# Substitutions in a minibinder against a DUF1214 domain

The binder covers an exposed β-strand of a DUF1214 domain-containing protein from Agarivorans sp. B2Z047, together with a neighbouring helix and parts of the N-terminal segment and C-terminal loop. All structures and binding effects here are computational predictions, still to be tested by experiment.

Target sequence: MNTVEQNNGSTPHSVTIKDFPVNAFWSYTVYDKKGYMYKDVNLNNINNLNAEMNTDGSITIHFGACEDGRVNCLHIGEGWSYTLRMYEPQDVLLNGEYKWAKPTLVN

Starting 73-residue minibinder: MSKIEKILKDEDVDIEKIKKDRYVVDVYNVPDFELLRKVVKKLKKYDIKFYLDIMGNVDSDSFSVKIYVTVKN

The predicted pose of the binder on its target:
Amino acid sequence: MNTVEQNNGSTPHSVTIKDFPVNAFWSYTVYDKKGYMYKDVNLNNINNLNAEMNTDGSITIHFGACEDGRVNCLHIGEGWSYTLRMYEPQDVLLNGEYKWAKPTLVN
Amino acid sequence: MSKIEKILKDEDVDIEKIKKDRYVVDVYNVPDFELLRKVVKKLKKYDIKFYLDIMGNVDSDSFSVKIYVTVKN
Repeated sequence: MNTVEQNNGSTPHSVTIKDFPVNAFWSYTVYDKKGYMYKDVNLNNINNLNAEMNTDGSITIHFGACEDGRVNCLHIGEGWSYTLRMYEPQDVLLNGEYKWAKPTLVN
Repeated sequence: MSKIEKILKDEDVDIEKIKKDRYVVDVYNVPDFELLRKVVKKLKKYDIKFYLDIMGNVDSDSFSVKIYVTVKN
């Protein structure tokens, strides 16, 4: 069975969030296959303080394909992983009413 | 038994002390967040300060969750 691993570093992903139910702080951080952050802090962390919004108020975070200069873009490499950190998550996460989605394949 | 361990004794989680008053609660492999919701509800009930790390890999549909808590004994 031949499968292409989606975290191979050449398969971009993205996530779009709107009205994300975290009151104080959220961040996405990316890590290499050994679990270390990539060294360029501008390319390893997107958070509610540094993210640029779309015109409709949502935020799209890109994992890979950053060479065109797109906003909110995180570097990825072979074996990459991510952490979503949250301070003060709202009750809608506690009740399951907000559907949280993982980053998905572009295209 | 620490305060956090007493509060969470009925929940299927692992608790590790990392230093004085600081613990990590591991809520591994949660496809539907039901256990996470139960744990966080108890933390809020007892006014325990915390933050969450949801750790994922795009090759997997499951997540590892770590809850970092500050609890004075």

The binder's third strand pairs with the target backbone at Tyr82, Leu84 and Met86. Its second helix lies against target Leu94, and the loop after the strand reaches target Asn7, His13, Trp80 and Lys102. Below, residues numbered 33 to 63 are the binder's and all others the target's. Each variant is compared with the parent, the best design so far.

## Lys44Arg and Asp53Glu

Lys44Arg with Asp53Glu is predicted to impair binding. The salt bridges to target Asp91 and Arg85 survive, but Arg44 leaves Leu94 and binder Tyr51 loses Arg85. Conserving charge does not guarantee the same packing.

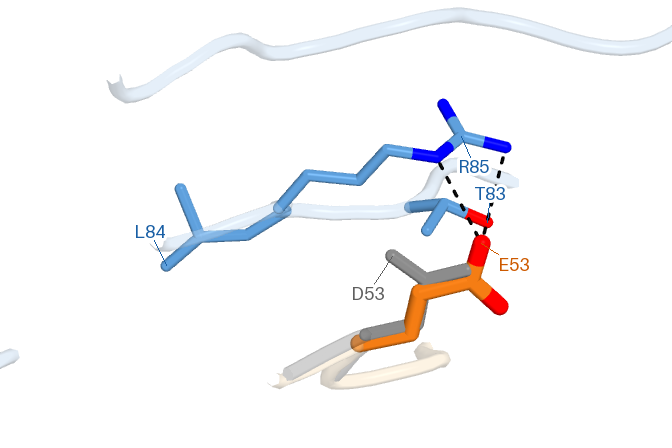
Asp53Glu beside target Thr83 and Arg85, with the old side chain gray, the new one orange and target residues blue. Dashes in these pictures mark polar contacts in a single prediction; the text follows the consensus of the predictions, so the two can differ.

## Lys41Arg, Asp53Glu and Asp59Glu

The variant with Lys41Arg, Asp53Glu and Asp59Glu scores below the parent. Position 41 still only grazes target Leu94, Glu53 retains its partners, and Glu59 adds a hydrogen bond to the Asn7 backbone. These contacts do not explain the decline.

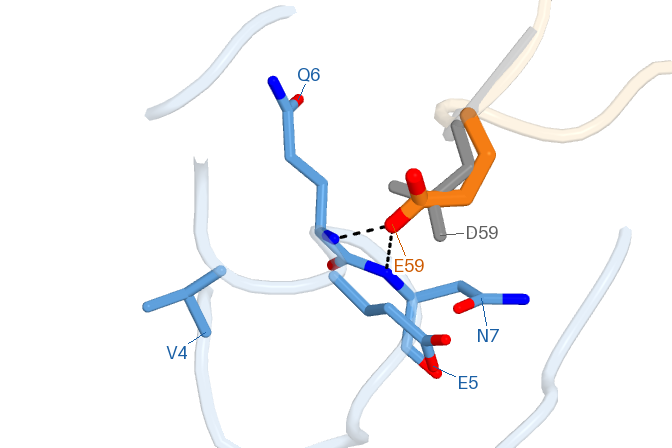
Asp59Glu near target Glu5, Gln6 and Asn7.

## Arg37Tyr, Leu52Ile and Val58Pro

Together, Arg37Tyr, Leu52Ile and Val58Pro are predicted to improve binding. Tyr37 rests against target Leu93 and Leu94, giving up a hydrogen bond, and Ile52 adds Pro89. Pro58 keeps valine's partners, Gln6, Asn7, His13 and Trp80, while its neighbours gain contacts with Ser81 and Asn7. Proline may steady the loop, though its share of the gain is unknown. All three substitutions are carried forward.

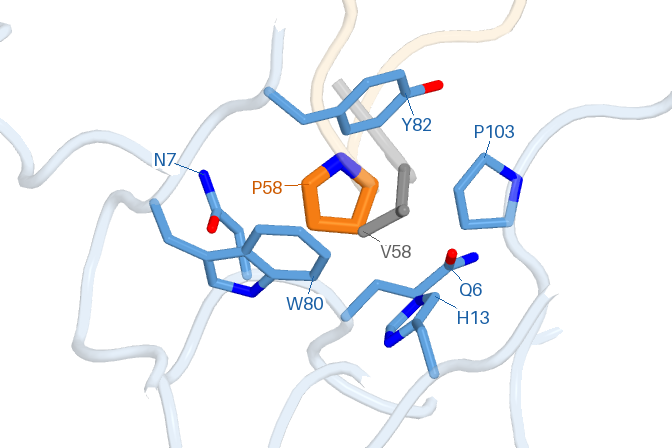
Val58Pro among target Gln6, Asn7, His13 and Trp80.

## Phe50Leu and Tyr51Leu

Phe50Leu with Tyr51Leu scores about level with the parent, which is retained. Leu50 trades contact with target Pro89 for backbone pairing with Glu88, and Leu51 still meets Arg85 and Tyr87. Aromatic rings appear dispensable here.

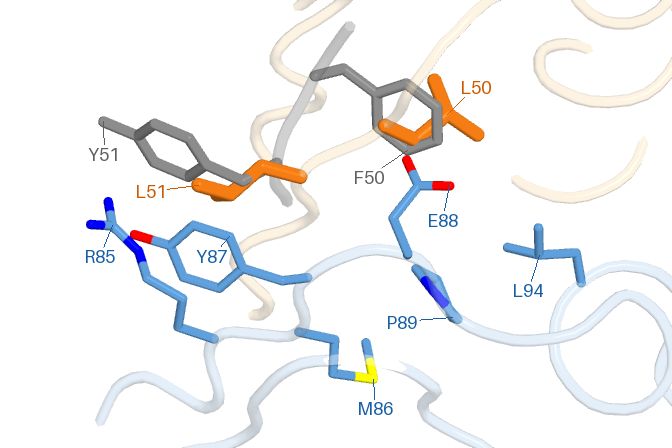
Phe50Leu and Tyr51Leu alongside target Arg85, Tyr87, Glu88 and Pro89.

## Tyr51Val and Pro58Trp

Tyr51Val plus Pro58Trp gives a far poorer predicted binder. Val51 keeps tyrosine's partners. Trp58 reaches target Tyr82 but loses Gln6, and its neighbours release Ser81 and Asn7, suggesting that the bulky ring displaces the loop.

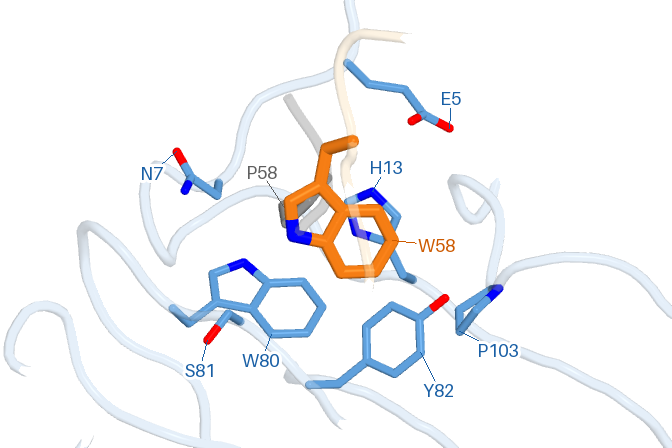
Pro58Trp with target Asn7, His13, Trp80 and Tyr82.

## Asp53Asn and Ile54Val

Asp53Asn and Ile54Val leave predicted binding essentially unchanged, and the parent stays. A hydrogen bond replaces the salt bridge to target Arg85, so that charge pair seems optional. The shorter Val54 loses Met86 but maintains backbone pairing with Leu84.

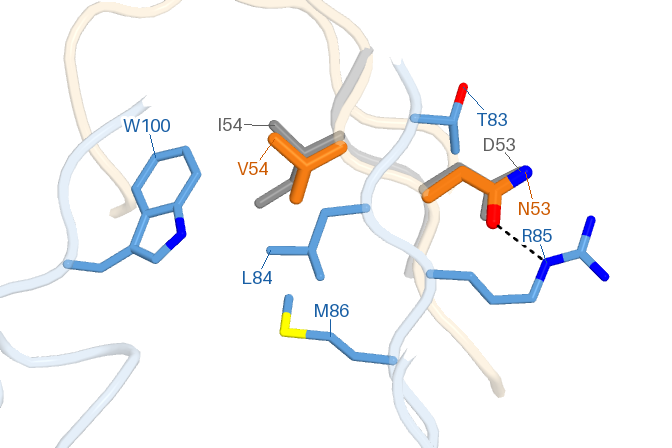
Asp53Asn and Ile54Val across from target Thr83, Leu84, Arg85 and Met86.

## Lys44Gln, Asp53Glu and Pro58Arg

Combining Lys44Gln, Asp53Glu and Pro58Arg is predicted to impair binding severely. Gln44 finds no stable partner, although binder Lys41 takes over target Asp91. Glu53 holds Arg85 but loses Thr83. Arg58 abandons the His13 and Trp80 site and merely brushes the N-terminus, plausibly a major cost.

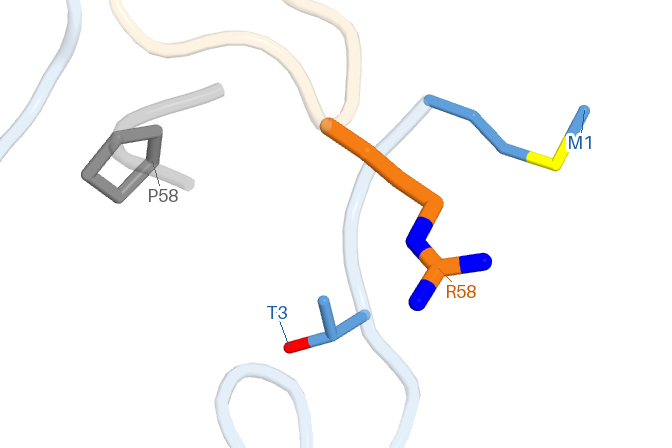
Pro58Arg near target Met1 and Thr3, with the old binder laid onto the new pose.

## Phe33Tyr, Pro58Leu and Phe63Leu

With Phe33Tyr, Pro58Leu and Phe63Leu, the design scores far below the parent. Tyr33 keeps target Trp100 and adds Gly96, but Leu58 exchanges Gln6 and His13 for Tyr82, and Leu63 loses Lys102. Hydrophobicity alone seems insufficient in this loop.

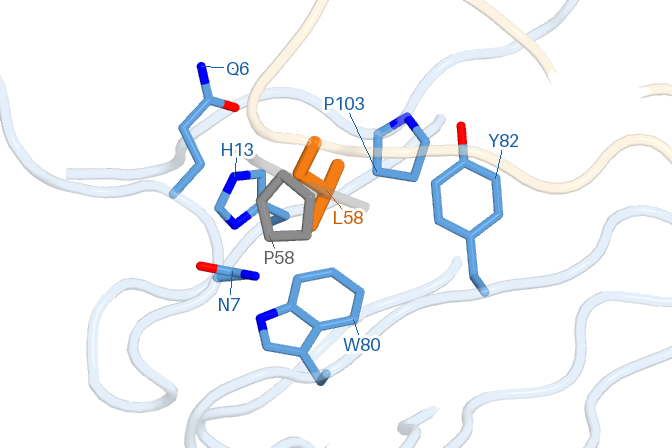
Pro58Leu among target Asn7, His13, Trp80 and Tyr82.

## Phe33Val, Ile54Val and Pro58Asn

Phe33Val, Ile54Val and Pro58Asn make a much poorer predicted binder. Val33 loses target Trp100, Asn58 shifts from Gln6 toward Glu5, and binder Asp61 drops its salt bridge to Lys102. Since Val54 was tolerated alongside Asn53, the other two substitutions are likelier causes.

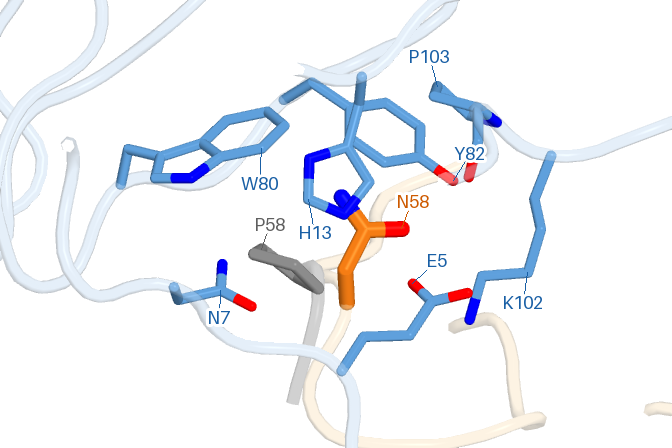
Pro58Asn near target Glu5, Asn7, His13 and Trp80.

## Asn57Gly and Pro58Gly

The pair Asn57Gly and Pro58Gly is predicted to impair binding. Side-chain contacts with target Ser81, His13 and Trp80 fade, leaving Gly58 with a backbone hydrogen bond to Asn7. Consecutive glycines probably also loosen the loop.

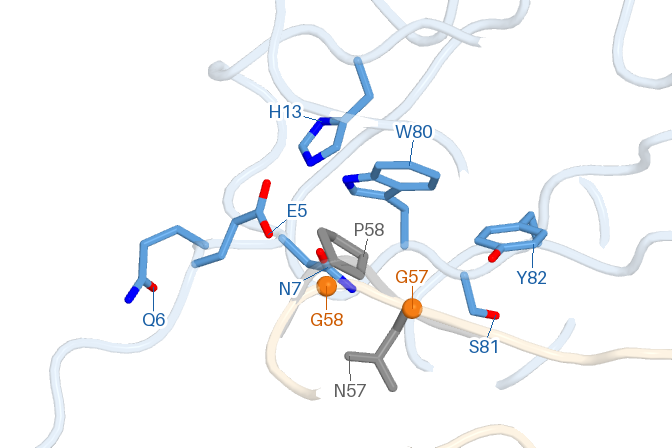
Asn57Gly and Pro58Gly beside target Asn7, His13, Trp80 and Ser81.

## Lys44Glu and Phe63Tyr

Lys44Glu with Phe63Tyr scores much like the parent and is not adopted. Glu44 puts a like charge near target Asp91, but binder Lys41 forms a replacement salt bridge, which may compensate. Tyr63 preserves the ring's contacts with Trp100 and Lys102.

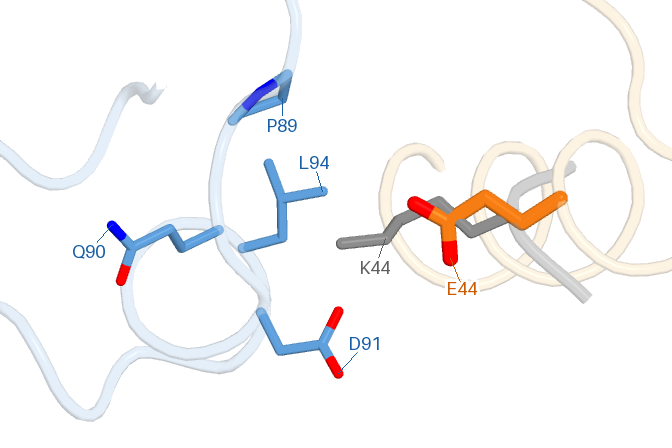
Lys44Glu near target Pro89, Asp91 and Leu94.

## Ile52Leu and Phe63Thr

Ile52Leu and Phe63Thr are predicted to impair binding sharply. Leu52 matches isoleucine's contacts with target Met86 and Pro89. The small, polar Thr63 loses Lys102 and scarcely reaches Trp100, which binder Phe33 also releases, pointing to the missing ring as the larger problem.

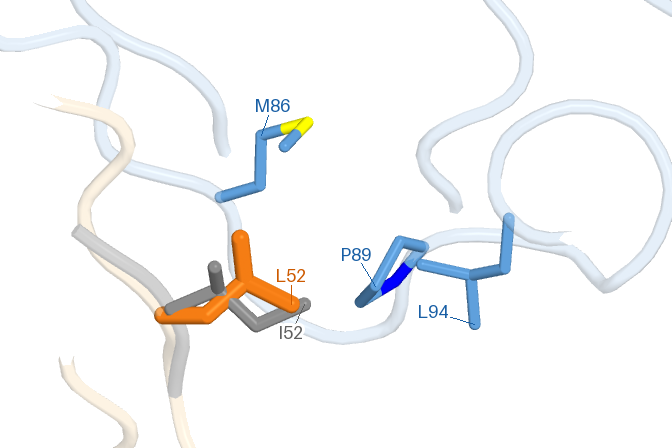
Ile52Leu beside target Met86, Pro89 and Leu94.

## Ile54Leu and Asp59Arg

Ile54Leu with Asp59Arg yields a better predicted binder. Leu54 remains paired with target Leu84 while its side chain moves from Met86 to Trp100. Arg59 gives up a hydrogen bond to the Asn7 backbone but lies along Asn7 and Thr3. Added reach may help at either position, and both substitutions enter the new parent.

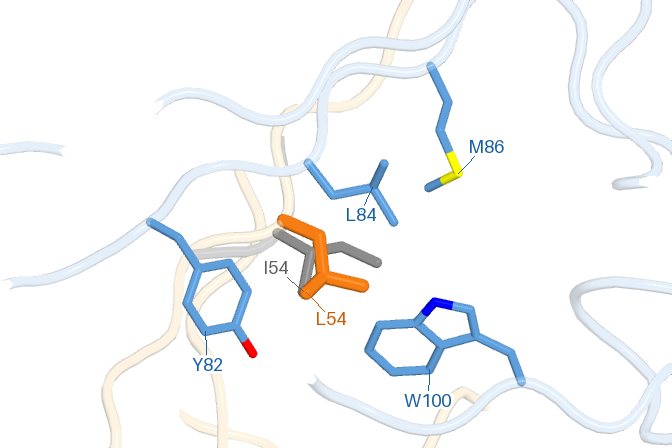
Ile54Leu among target Leu84, Met86 and Trp100.

## Arg59Asp and Phe63Val

Arg59Asp with Phe63Val scores below this parent. Asp59 hydrogen-bonds to the target backbone at Gln6 and Asn7 but loses Thr3. Val63 contacts Trp100, which Phe63 only skims in this parent, yet binder Phe33 lets go of it. Either substitution could be responsible.

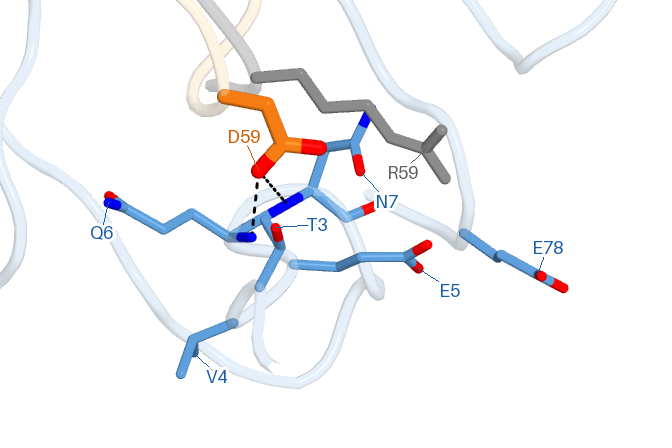
Arg59Asp near target Thr3, Gln6 and Asn7.

## Lys44Arg, Phe50Lys and Leu54Ile

The set Lys44Arg, Phe50Lys and Leu54Ile is a far poorer predicted binder. Arg44 keeps target Asp91, but both it and Lys50 lose Pro89, and binder Phe33 and Leu36 leave Leu94. Ile54 gains contacts with Leu84 and Met86, so disturbed packing around the helix is the likelier explanation.

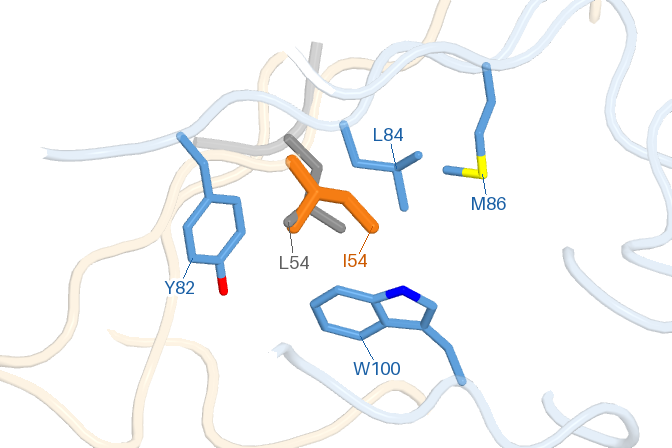
Leu54Ile with target Leu84, Met86 and Trp100.

## Pro58Asn, Arg59Tyr and Asp61Leu

Introducing Pro58Asn, Arg59Tyr and Asp61Leu is predicted to impair binding greatly. Asn58 replaces proline's broad packing with a hydrogen bond to target His13, Tyr59 loses Thr3, and uncharged Leu61 cannot form the salt bridge to Lys102. The loop apparently loses its hold along its length.

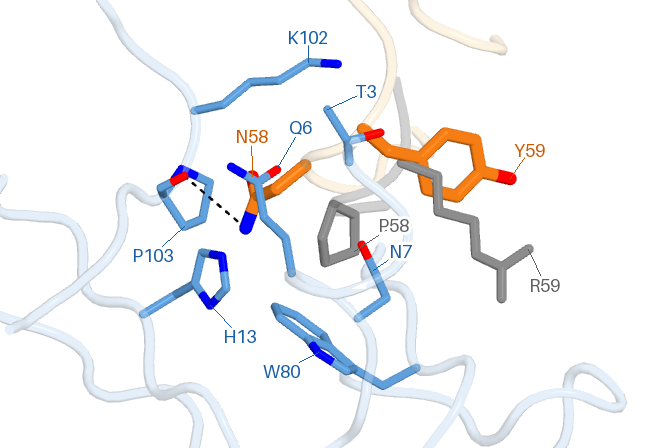
Pro58Asn and Arg59Tyr near target Thr3, Asn7, His13 and Trp80.

## Ile52Leu, Leu54Ile and Pro58Val

Restoring starting residues through Ile52Leu, Leu54Ile and Pro58Val scores below the parent. Leu52 keeps target Met86, Ile54 exchanges Trp100 for Leu84 and Met86, and Val58 adds Lys102 and Pro103, while binder Arg59 loses Thr3. The contacts give no clear explanation, though loop rigidity may matter.

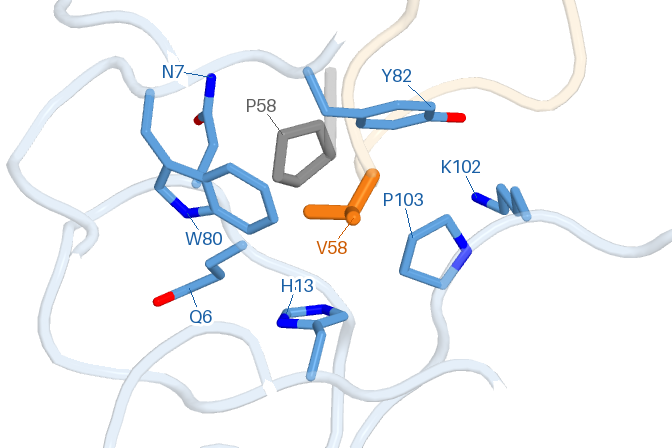
Pro58Val among target His13, Trp80, Lys102 and Pro103.

## Lys44Met and Leu54Pro

Lys44Met with Leu54Pro scores far below the parent. The complex cannot be modelled reliably, so any explanation is tentative. Methionine cannot form a salt bridge with target Asp91, and proline lacks the amide hydrogen used in strand pairing, which could disrupt the register at Leu84.

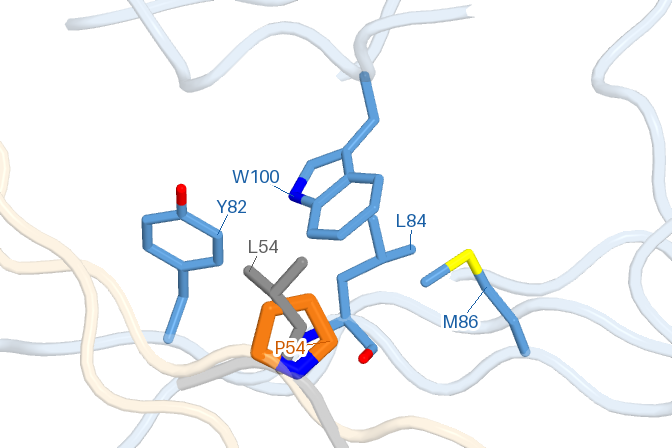
Leu54Pro with target Tyr82, Leu84, Met86 and Trp100.

## What the target asks of a binder

The best design carries Arg37Tyr, Leu52Ile, Ile54Leu, Val58Pro and Asp59Arg. It is a far better predicted binder than the starting design, with a confidently modelled interface.

Final sequence: MSKIEKILKDEDVDIEKIKKDRYVVDVYNVPDFELLYKVVKKLKKYDIKFYIDLMGNPRSDSFSVKIYVTVKN

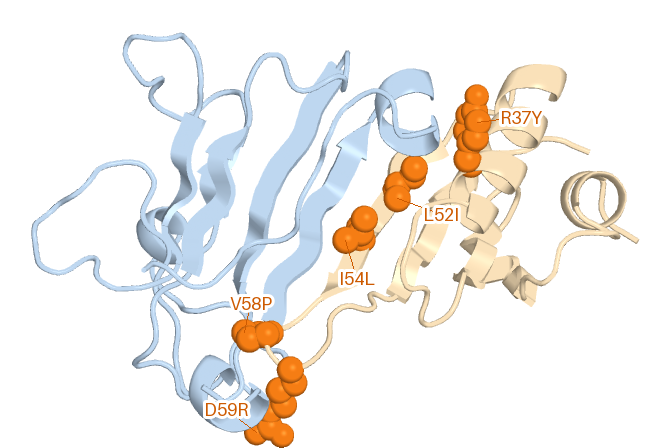
The final complex, with the target pale blue, the binder pale orange and side chains that differ from the start as orange spheres.

Every variant combines substitutions, so individual preferences are inferences. The predictions favor an unbroken strand through binder positions 52, 54 and 56, paired with target Met86, Leu84 and Tyr82. Aliphatic side chains suit it, best as Ile52 and Leu54. Around target Leu94 and Trp100, they favor a largely nonpolar cover from Phe33, Leu36, Tyr37 and Val40, with an aromatic ring at 63. In the loop, they favor compact, rigid Pro58 against target His13 and Trp80, followed by Arg59 along Thr3 and Asn7, and Asp61 near Lys102.

Some charges appear negotiable: position 53 accepts asparagine, and Lys44 can be replaced in at least one setting where Lys41 meets target Asp91. Positions 50 and 51 tolerate leucine. The predictions argue against proline within the paired strand, bulky, polar or flexible replacements at 58, and nonaromatic residues at 63. Glutamate at 53 and arginine at 44 also appear only in poorer predicted binders, despite keeping their salt bridges.